The target was DNA recombination-mediator protein A from Caudoviricetes, the tailed bacteriophages, and the sequence below may be one domain of it. Proteins of this family are best known in bacteria, where they help load recombinase onto single-stranded DNA.

Target sequence: MKRIALIGSRETPVEYYPLMHAMGKYFSGLGIMAYSGGAPGPDEEFLRYYNKAYTRVIIPYNGFNNHFTSQEGVFLWDNLSNQAKIKSIIKARSVTSYYSNCKPIVQKLFSRNSMQILGLECMDPVDAVFFYAPESKFGKVSGGTRVAVEIARNANIPTYNLLNKNVYDRFAQKLLGAPSLDHLFGNS

The site combined two surfaces. One was built from helix residues near the start of the chain, Val14 to Pro18 and His21, with Glu45, Arg48 and Tyr49 beside them. The other came from near the end of the chain: Tyr168, Asp169 and Ala172, the loop from Gly177 to Ser180, and the greasy residues Leu181, Leu184 and Phe185. The binder was a minibinder of 63 residues with four helices.

Starting binder sequence: MLTFEEVKKKYGLPDDLTASQYFYLVVKAPDPEVRAVLLKEARKRYREEHPTPDEEFRLLMGD

Predicted complex (target, then binder):
Amino acid sequence: MKRIALIGSRETPVEYYPLMHAMGKYFSGLGIMAYSGGAPGPDEEFLRYYNKAYTRVIIPYNGFNNHFTSQEGVFLWDNLSNQAKIKSIIKARSVTSYYSNCKPIVQKLFSRNSMQILGLECMDPVDAVFFYAPESKFGKVSGGTRVAVEIARNANIPTYNLLNKNVYDRFAQKLLGAPSLDHLFGNS
Amino acid sequence: MLTFEEVKKKYGLPDDLTASQYFYLVVKAPDPEVRAVLLKEARKRYREEHPTPDEEFRLLMGD
């Protein structure tokens, strides 16, 4: 595993943040390249202790959530190659039927989310996606995180939602020293 | 009002858990009342472990 996306919903409960910090430290220590959008919540929390040499944060405008192109690992979508931007738009449209009806900033956010999965040139897809977001009973991810997750799923890239108990437990038991705690609430 | 001591006794919680382990218990809590009690304890223990505030402290404390 060489490249991953670390993303999620701004509505993530704060009790998930310690695991996201631990996962970021773990992946960073392995030298894995992490893609993110720099948004508040999981985007930022996964990367809080990440080595910036192994991060690629793609922002829709300079200053987005205190991310600036002067910072290591921060990239402005507008400054990327025209070919990469066109590919990102095509991919965002492929999972968003109402793309043309969105305001320009929303279109840019969706297009930028494509690169979280496909890389800065849209030619280097990530090996896995780790995220937190609410999912409907039909498996639809809510909010802006949906675009990235659907692109990944359409490309047969593994996606791991920390909302899923099995995903959460696997990382929490490994990284938070919690294997002996799992039984305290009845293990059922 | 459910208290932390009642939760600790009911579930046999160990005395020496870290704040991160309390946040794990918040995620696993069986109902909203137990969750709220454990979240308050997680924040209390986090403050004890990090007496100098930082960015993570503010996020976890809800400040």

In the starting design, helix 2 of the binder ran across both surfaces, while helix 4 met the target's His21 and Tyr49. Every structure here, and every statement about binding, came from computation and not from an experiment.

The first trial combined Arg35Met + Leu38Tyr. The variant was predicted to bind the target far less tightly than the parent, which was therefore kept. In the parent, Arg35 on helix 3 formed a salt bridge with the target's Glu15, and Leu38 on the same helix rested against Phe185. The variant gave no pose that could be trusted, so its new contacts are unknown. A plausible reason is that uncharged Met35 could not pair with Glu15, though Tyr38 may have contributed.

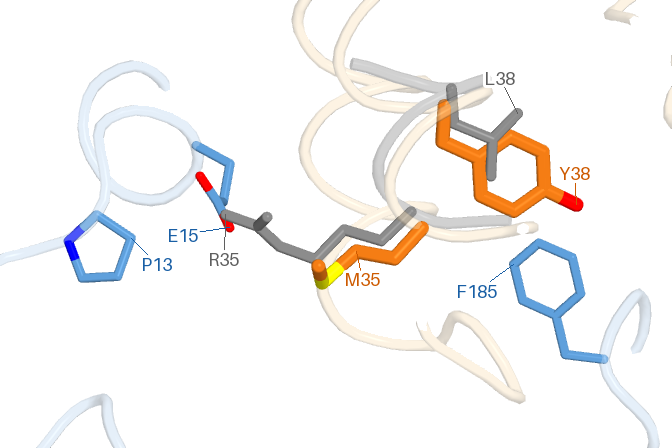
Close-up of Arg35Met + Leu38Tyr laid onto the parent's pose, with the old side chains in gray, the new ones in orange and the target's Pro13, Glu15 and Phe185 in blue. Dashes in these pictures mark polar contacts in a single prediction; a bond that most other predictions lack is treated as absent in the text.

The second trial combined Tyr11Phe + Lys28Gln + Phe57Arg + Met61Leu. Taken against the parent, this variant may well bind the target more tightly, by the computed ranking, and it became the new parent. Phe11 on helix 1 kept Tyr11's contact with Phe185. On helix 2, Lys28 had formed a salt bridge with Asp169 but sat close to the like-charged Lys165; Gln28 hydrogen-bonded to Asp169 and touched Lys165 and Phe185. Positions 57 and 61 had no steady contact before or after, while the unchanged Leu59 gained Tyr17 and Glu45. Relief of the repulsion near Lys165 may have helped.

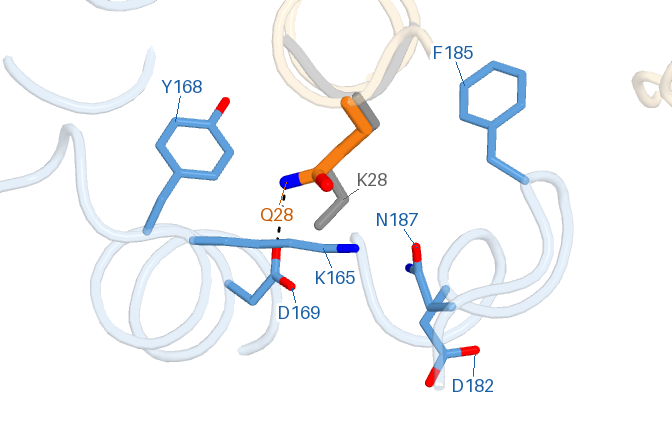
Close-up of Lys28Gln, with the target's Lys165, Asp169 and Phe185 among the residues drawn.

The third trial combined Lys8Ala + Tyr24Ala + Pro30Ser. Under these mutations, predicted affinity for the target went up by a large margin, and the variant became the parent. Yet the direct contacts shrank. Tyr24, in the middle of helix 2, had touched Tyr168, Ala172, Ala178 and Leu181; Ala24 kept only Tyr168. Ser30 lost Pro30's contact with Phe185, and position 8 touched nothing steadily in either design. Elsewhere Phe11 gained Leu181, Leu17 exchanged Leu181 for Pro179, and the Gln21 side chain gained a hydrogen bond to the backbone of Leu176. The contacts do not fully explain so large a gain; perhaps the smaller residue at 24 gave its neighbors room to settle.

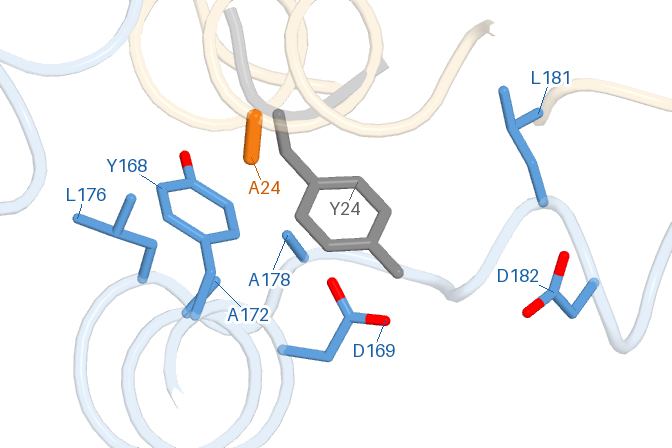
Close-up of Tyr24Ala, with the target's Tyr168, Ala172, Ala178 and Leu181 among the residues drawn.

The fourth trial combined Phe23Glu + Ala24Arg + Val27Glu + Gln28Ser, all on helix 2. As a result, predicted affinity toward the target was lost, heavily, and the parent stayed. In it, Phe23 lay against Glu15 and Pro18, Ala24 against Tyr168, and Val27 against Glu15, Tyr16 and Tyr168. The Gln28 side chain hydrogen-bonded to the backbone of Pro179 and Leu181. The model did not settle on a reliable placement for the variant. Two new acids facing the target's Glu15 would be expected to repel it, although the four changes cannot be separated.

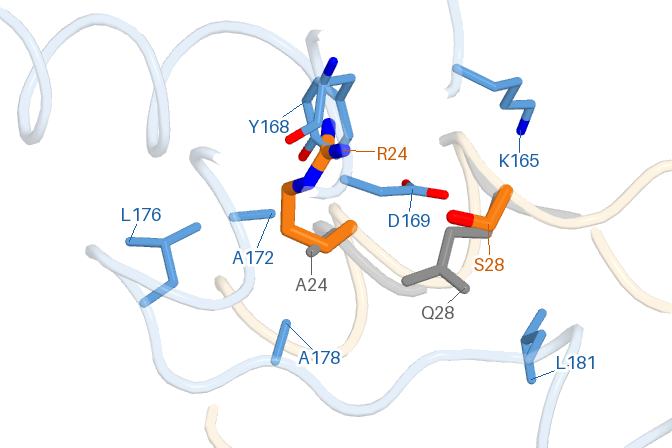
Close-up of Gln28Ser + Ala24Arg laid onto the parent's pose, with the target's Tyr168, Asp169 and Leu181 among the residues drawn.

The fifth trial combined Phe11Tyr + Gln28Lys + Arg57Phe + Leu59Phe. This variant should bind the target far less tightly than the parent, according to the prediction, and was dropped. Tyr11 touched Leu184 in place of Leu181 and Phe185. Lys28 formed a salt bridge with Asp169 but gave up Gln28's hydrogen bonds to the loop backbone. Phe57 gained His21, Arg48 and Tyr49, and Phe59 kept Leu59's contacts with Tyr17 and Glu45. The whole binder also shifted, and Gln21 and Leu25 lost contacts with Ala178 and Pro179. The new aromatic contacts apparently did not repay those losses.

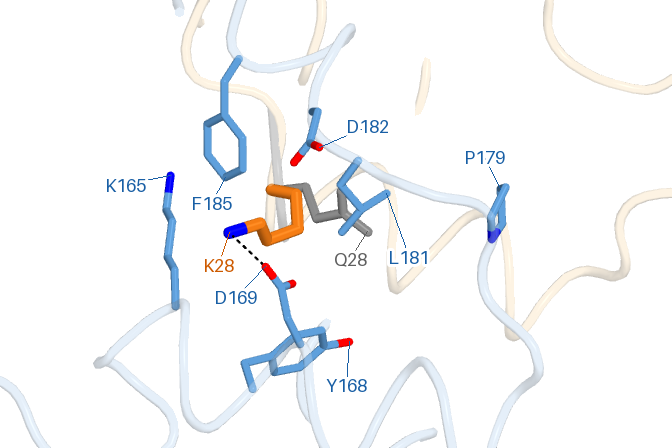
Close-up of Gln28Lys, with the target's Lys165, Asp169, Pro179 and Leu181 among the residues drawn.

The sixth trial combined Leu17Val + Val27Ile + Leu59Lys. Taken together, these mutations may well make the variant bind far less tightly than the parent, as modelled, and they were not kept. Leu17, in the loop before helix 2, had touched Pro179; Val17 touched nothing steadily. Ile27 kept Glu15, Tyr16 and Tyr168, but the hydrogen bond from the backbone of residue 27 to Lys165 disappeared. Lys59 kept Tyr17 and formed salt bridges with Glu44 and Glu45, though close to like-charged Arg48. The shorter Val17 may simply not have reached Pro179.

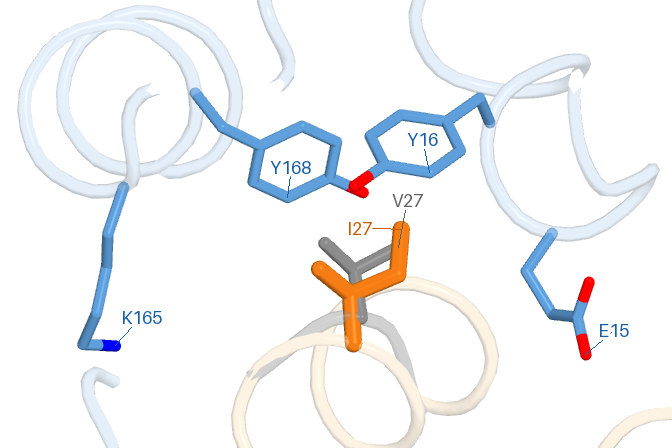
Close-up of Val27Ile, with the target's Glu15, Tyr16, Lys165 and Tyr168 drawn.

The seventh trial combined Ala29Leu + Arg35Asn. Under these mutations, predicted affinity for the target went down, a plain loss but not a drastic one, and the parent stayed. Leu29 made only marginal contact with Leu181 and Phe185, much as Ala29 had with Lys165 and Leu181. Asn35 lost the salt bridge with Glu15. Gln28 gained Tyr168 and a hydrogen bond to Asp169, while Phe11, Gln21 and Leu25 each lost a contact. The likeliest cause is that neutral Asn35 could not replace the charge pairing with Glu15.

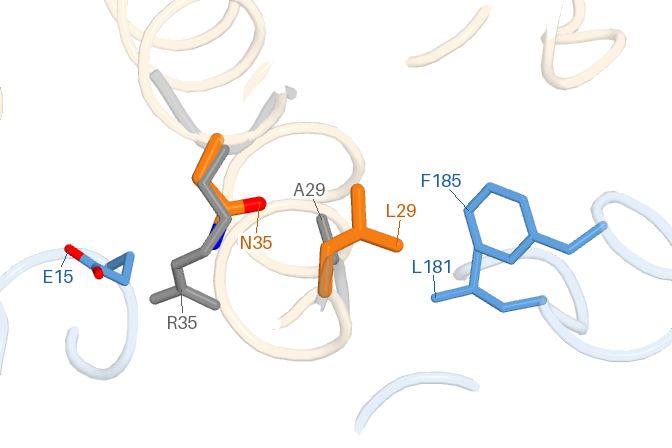
Close-up of Ala29Leu + Arg35Asn, with the target's Glu15, Leu181 and Phe185 drawn.

The eighth trial combined Ala24Val + Leu39Phe. As a result, predicted affinity toward the target was gained, and the variant became the parent. Val24 kept Tyr168 and recovered Ala172 and Ala178. Phe39 on helix 3 reached the target's Val14, where Leu39 had touched nothing steadily. Gln28 gained a hydrogen bond to Asp169, at the cost of single contacts from Phe11, Gln21 and Leu25. Val24 probably filled space that Ala24 had left open, but Phe39 may share the credit.

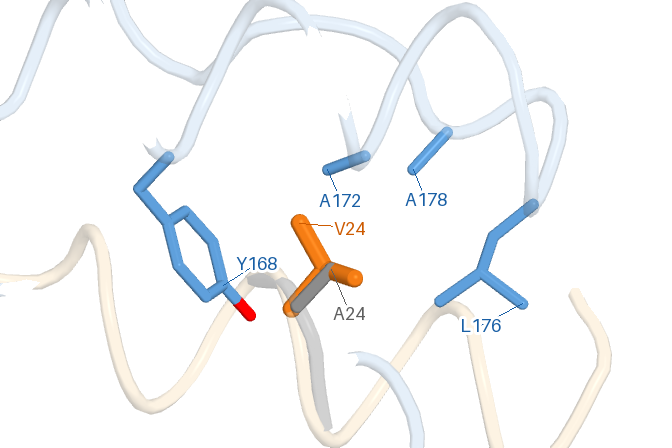
Close-up of Ala24Val, with the target's Tyr168, Ala172, Leu176 and Ala178 drawn.

The ninth trial combined Leu25Asn + Glu56Phe. This variant should bind the target far less tightly than the parent, by prediction, and the parent stayed. Leu25 had lain against Leu181, and Glu56 on helix 4 had hydrogen-bonded to His21 and Tyr49. No believable pose emerged for the variant. Phe56 cannot form side-chain hydrogen bonds of that kind, which may explain part of the loss; polar Asn25 may explain the rest.

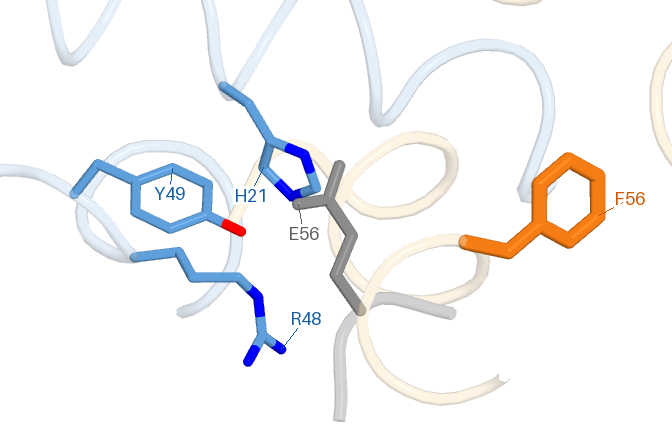
Close-up of Glu56Phe laid onto the parent's pose, with the target's His21, Arg48 and Tyr49 drawn.

The tenth trial combined Leu17Phe + Phe23Leu. Set against the parent, this variant may well bind far less tightly, again as computed, and it was dropped. Leu17 had touched Pro179, and Phe23 had covered Glu15 and Pro18. The variant's position on the target could not be modelled with confidence. Leu23 stayed greasy but lacked an aromatic ring to set against Pro18, a possible reason that the bulkier Phe17 leaves uncertain.

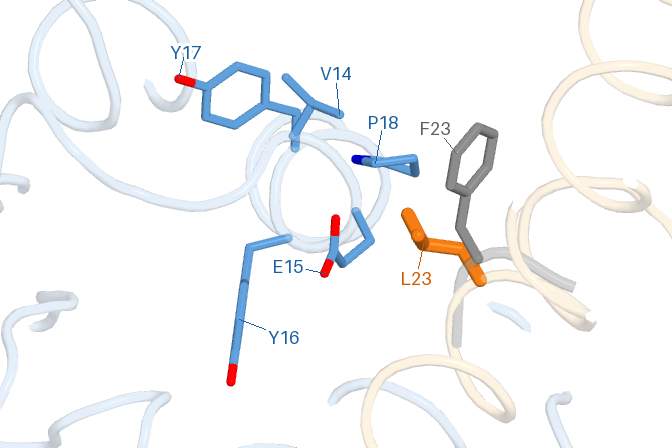
Close-up of Phe23Leu laid onto the parent's pose, with the target's Glu15, Tyr17 and Pro18 among the residues drawn.

The eleventh trial combined Gln21Asn + Leu25Val + Val27Met + Glu55Lys. Under these mutations, predicted affinity for the target went down sharply, and the parent stayed. The Gln21 side chain had hydrogen-bonded to the backbone of Leu176 and Gly177, Leu25 had met Leu181, and Val27 had met Glu15, Tyr16 and Tyr168. Glu55 had only brushed Arg48. The variant's pose was too uncertain to read. Asn21 is shorter than Gln21 and may have fallen short of the loop, but any of the four could be responsible.

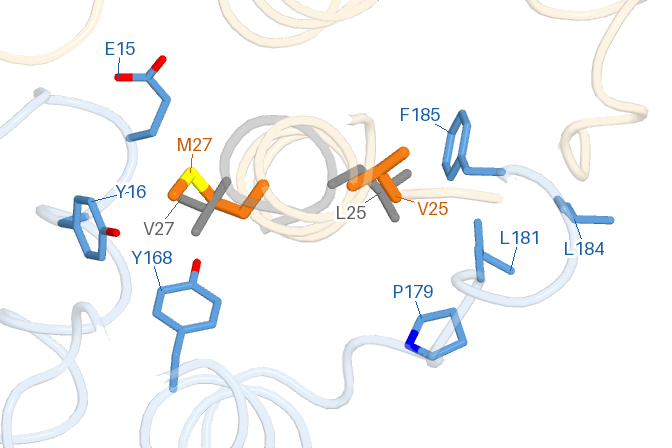
Close-up of Val27Met + Leu25Val, with the target's Glu15, Tyr168, Leu181 and Phe185 among the residues drawn.

The twelfth trial combined Phe11His + Leu25Met + Leu59Val + Leu60Tyr. As a result, predicted affinity toward the target was lost by a wide margin, and the parent stayed. Many contacts nonetheless grew. Met25 touched Leu181 and Phe185, and Tyr60 added Tyr17 and His21, with a hydrogen bond to His21, to Leu60's contact with Pro18. Against this, His11 only grazed Leu184 and Phe185, and Val59 lost Glu45. The contacts do not explain the size of the loss; the more polar His11 beside Phe185 is one candidate.

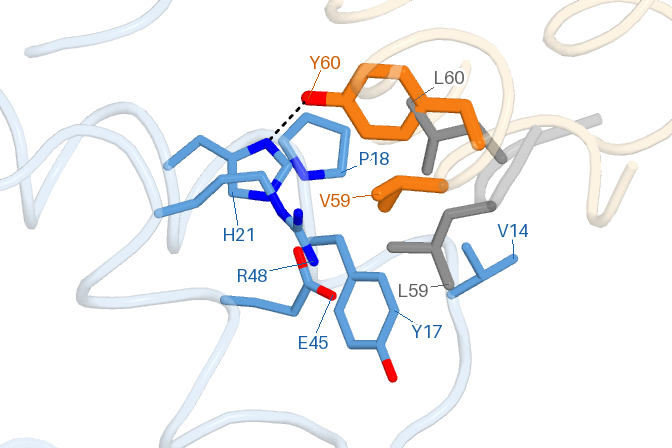
Close-up of Leu60Tyr + Leu59Val, with the target's Tyr17, Pro18, His21 and Glu45 among the residues drawn.

The thirteenth trial combined Leu17Glu + Glu56Asp. This variant should bind the target far less tightly than the parent, the model indicated, and it was not kept. Leu17 had touched Pro179, and Glu56 had hydrogen-bonded to His21 and Tyr49. The variant had no dependable pose. Glu17 placed a charge where a greasy side chain had met proline, a likely handicap, while Asp56 kept the charge on a shorter side chain.

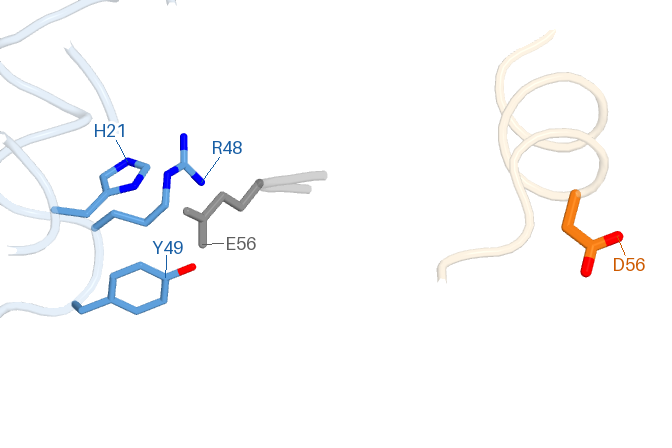
Close-up of Glu56Asp laid onto the parent's pose, with the target's His21, Arg48 and Tyr49 drawn.

The fourteenth trial combined Phe11Tyr + Gln21Ser + Phe23Glu + Val24Arg. Judged against the parent, this variant may well bind far less tightly, as predicted, and the parent stayed. The parent's side chains here met Phe185 (Phe11), the backbone of Leu176 and Gly177 (Gln21), Glu15 and Pro18 (Phe23), and Tyr168, Ala172 and Ala178 (Val24). The model offered no firm pose for the replacement set. Repulsion between Glu23 and the target's Glu15 is a reasonable suspect among several.

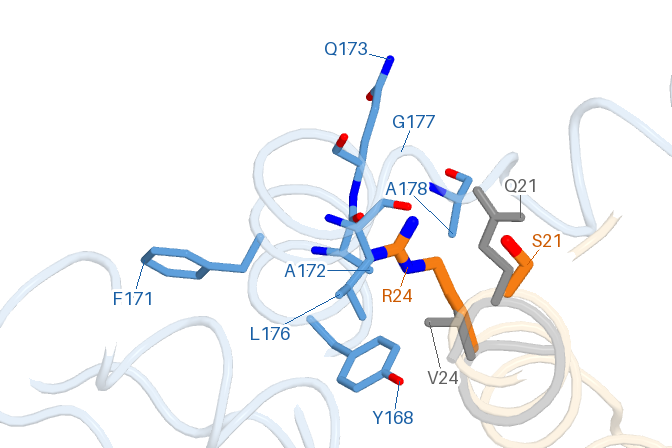
Close-up of Val24Arg + Gln21Ser laid onto the parent's pose, with the target's Tyr168, Ala172, Gly177 and Ala178 among the residues drawn.

The fifteenth trial combined Phe11Leu + Leu25Trp + Val27Ser + Leu60Gln. Under these mutations, predicted affinity for the target fell steeply, and the parent stayed. Phe11 had met Phe185, Leu25 had met Leu181, Val27 had met Glu15, Tyr16 and Tyr168, and Leu60 had met Pro18. Where the variant would sit remained unclear. Ser27 and Gln60 put polar groups in place of greasy ones, which may have weakened the contact, though the changes at 11 and 25 cannot be excluded.

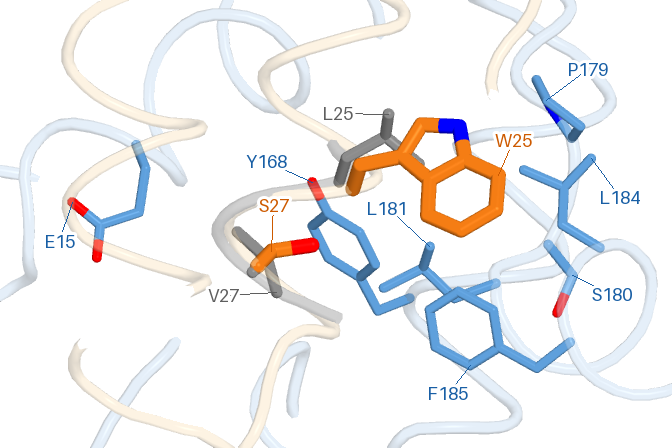
Close-up of Val27Ser + Leu25Trp laid onto the parent's pose, with the target's Glu15, Tyr168, Leu181 and Phe185 among the residues drawn.

The best design overall was the variant from the eighth trial, predicted to bind far more tightly than the starting design and modelled with a confident interface.

Final binder sequence: MLTFEEVAKKFGLPDDLTASQYFVLVVQASDPEVRAVLFKEARKRYREEHPTPDEERRLLLGD

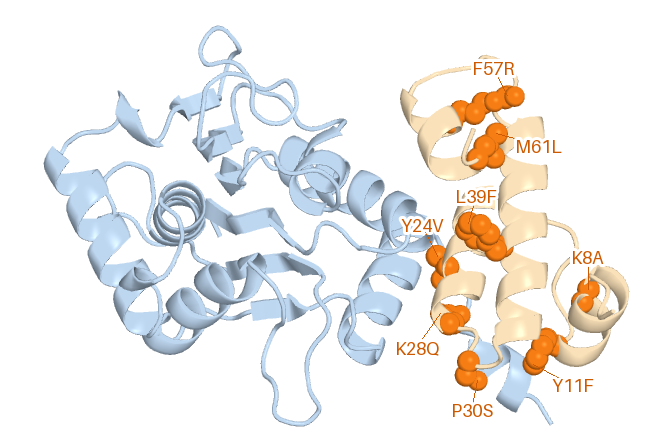
The whole final complex, with the target in pale blue, the binder in pale orange and the side chains that differ from the starting design shown as orange spheres.

What the predictions favor for this target is a mostly greasy helix 2 with a few well-placed polar groups. Phe23 covered Glu15 and Pro18, Val27 lay against Glu15, Tyr16 and Tyr168, and Leu25 met Leu181; every set of mutations that replaced one of them fared far worse. Acids at 23 or 27 look especially unwise beside Glu15. Position 24 favored a small or medium greasy residue, with Val24 in the best design, and both sets containing Arg24 failed badly. Leu17 suited Pro179, and Phe11 suited Phe185.

Polar side chains were favored where the target offered partners: Gln21 and Gln28 for the loop backbone, Gln28 also for Asp169, and Glu56 for His21 and Tyr49. On helix 4, Leu59 and Leu60 covered Tyr17, Glu45 and Pro18, and extra contacts there did not rescue the variants that had them. Phe39 is a promising partner for Val14, though it was tried only alongside Val24. Arg35 deserves caution: both sets that removed it did worse, yet the final model shows no contact for it. Since every trial changed several residues at once, these are preferences of whole sets, and no single position has been proved decisive.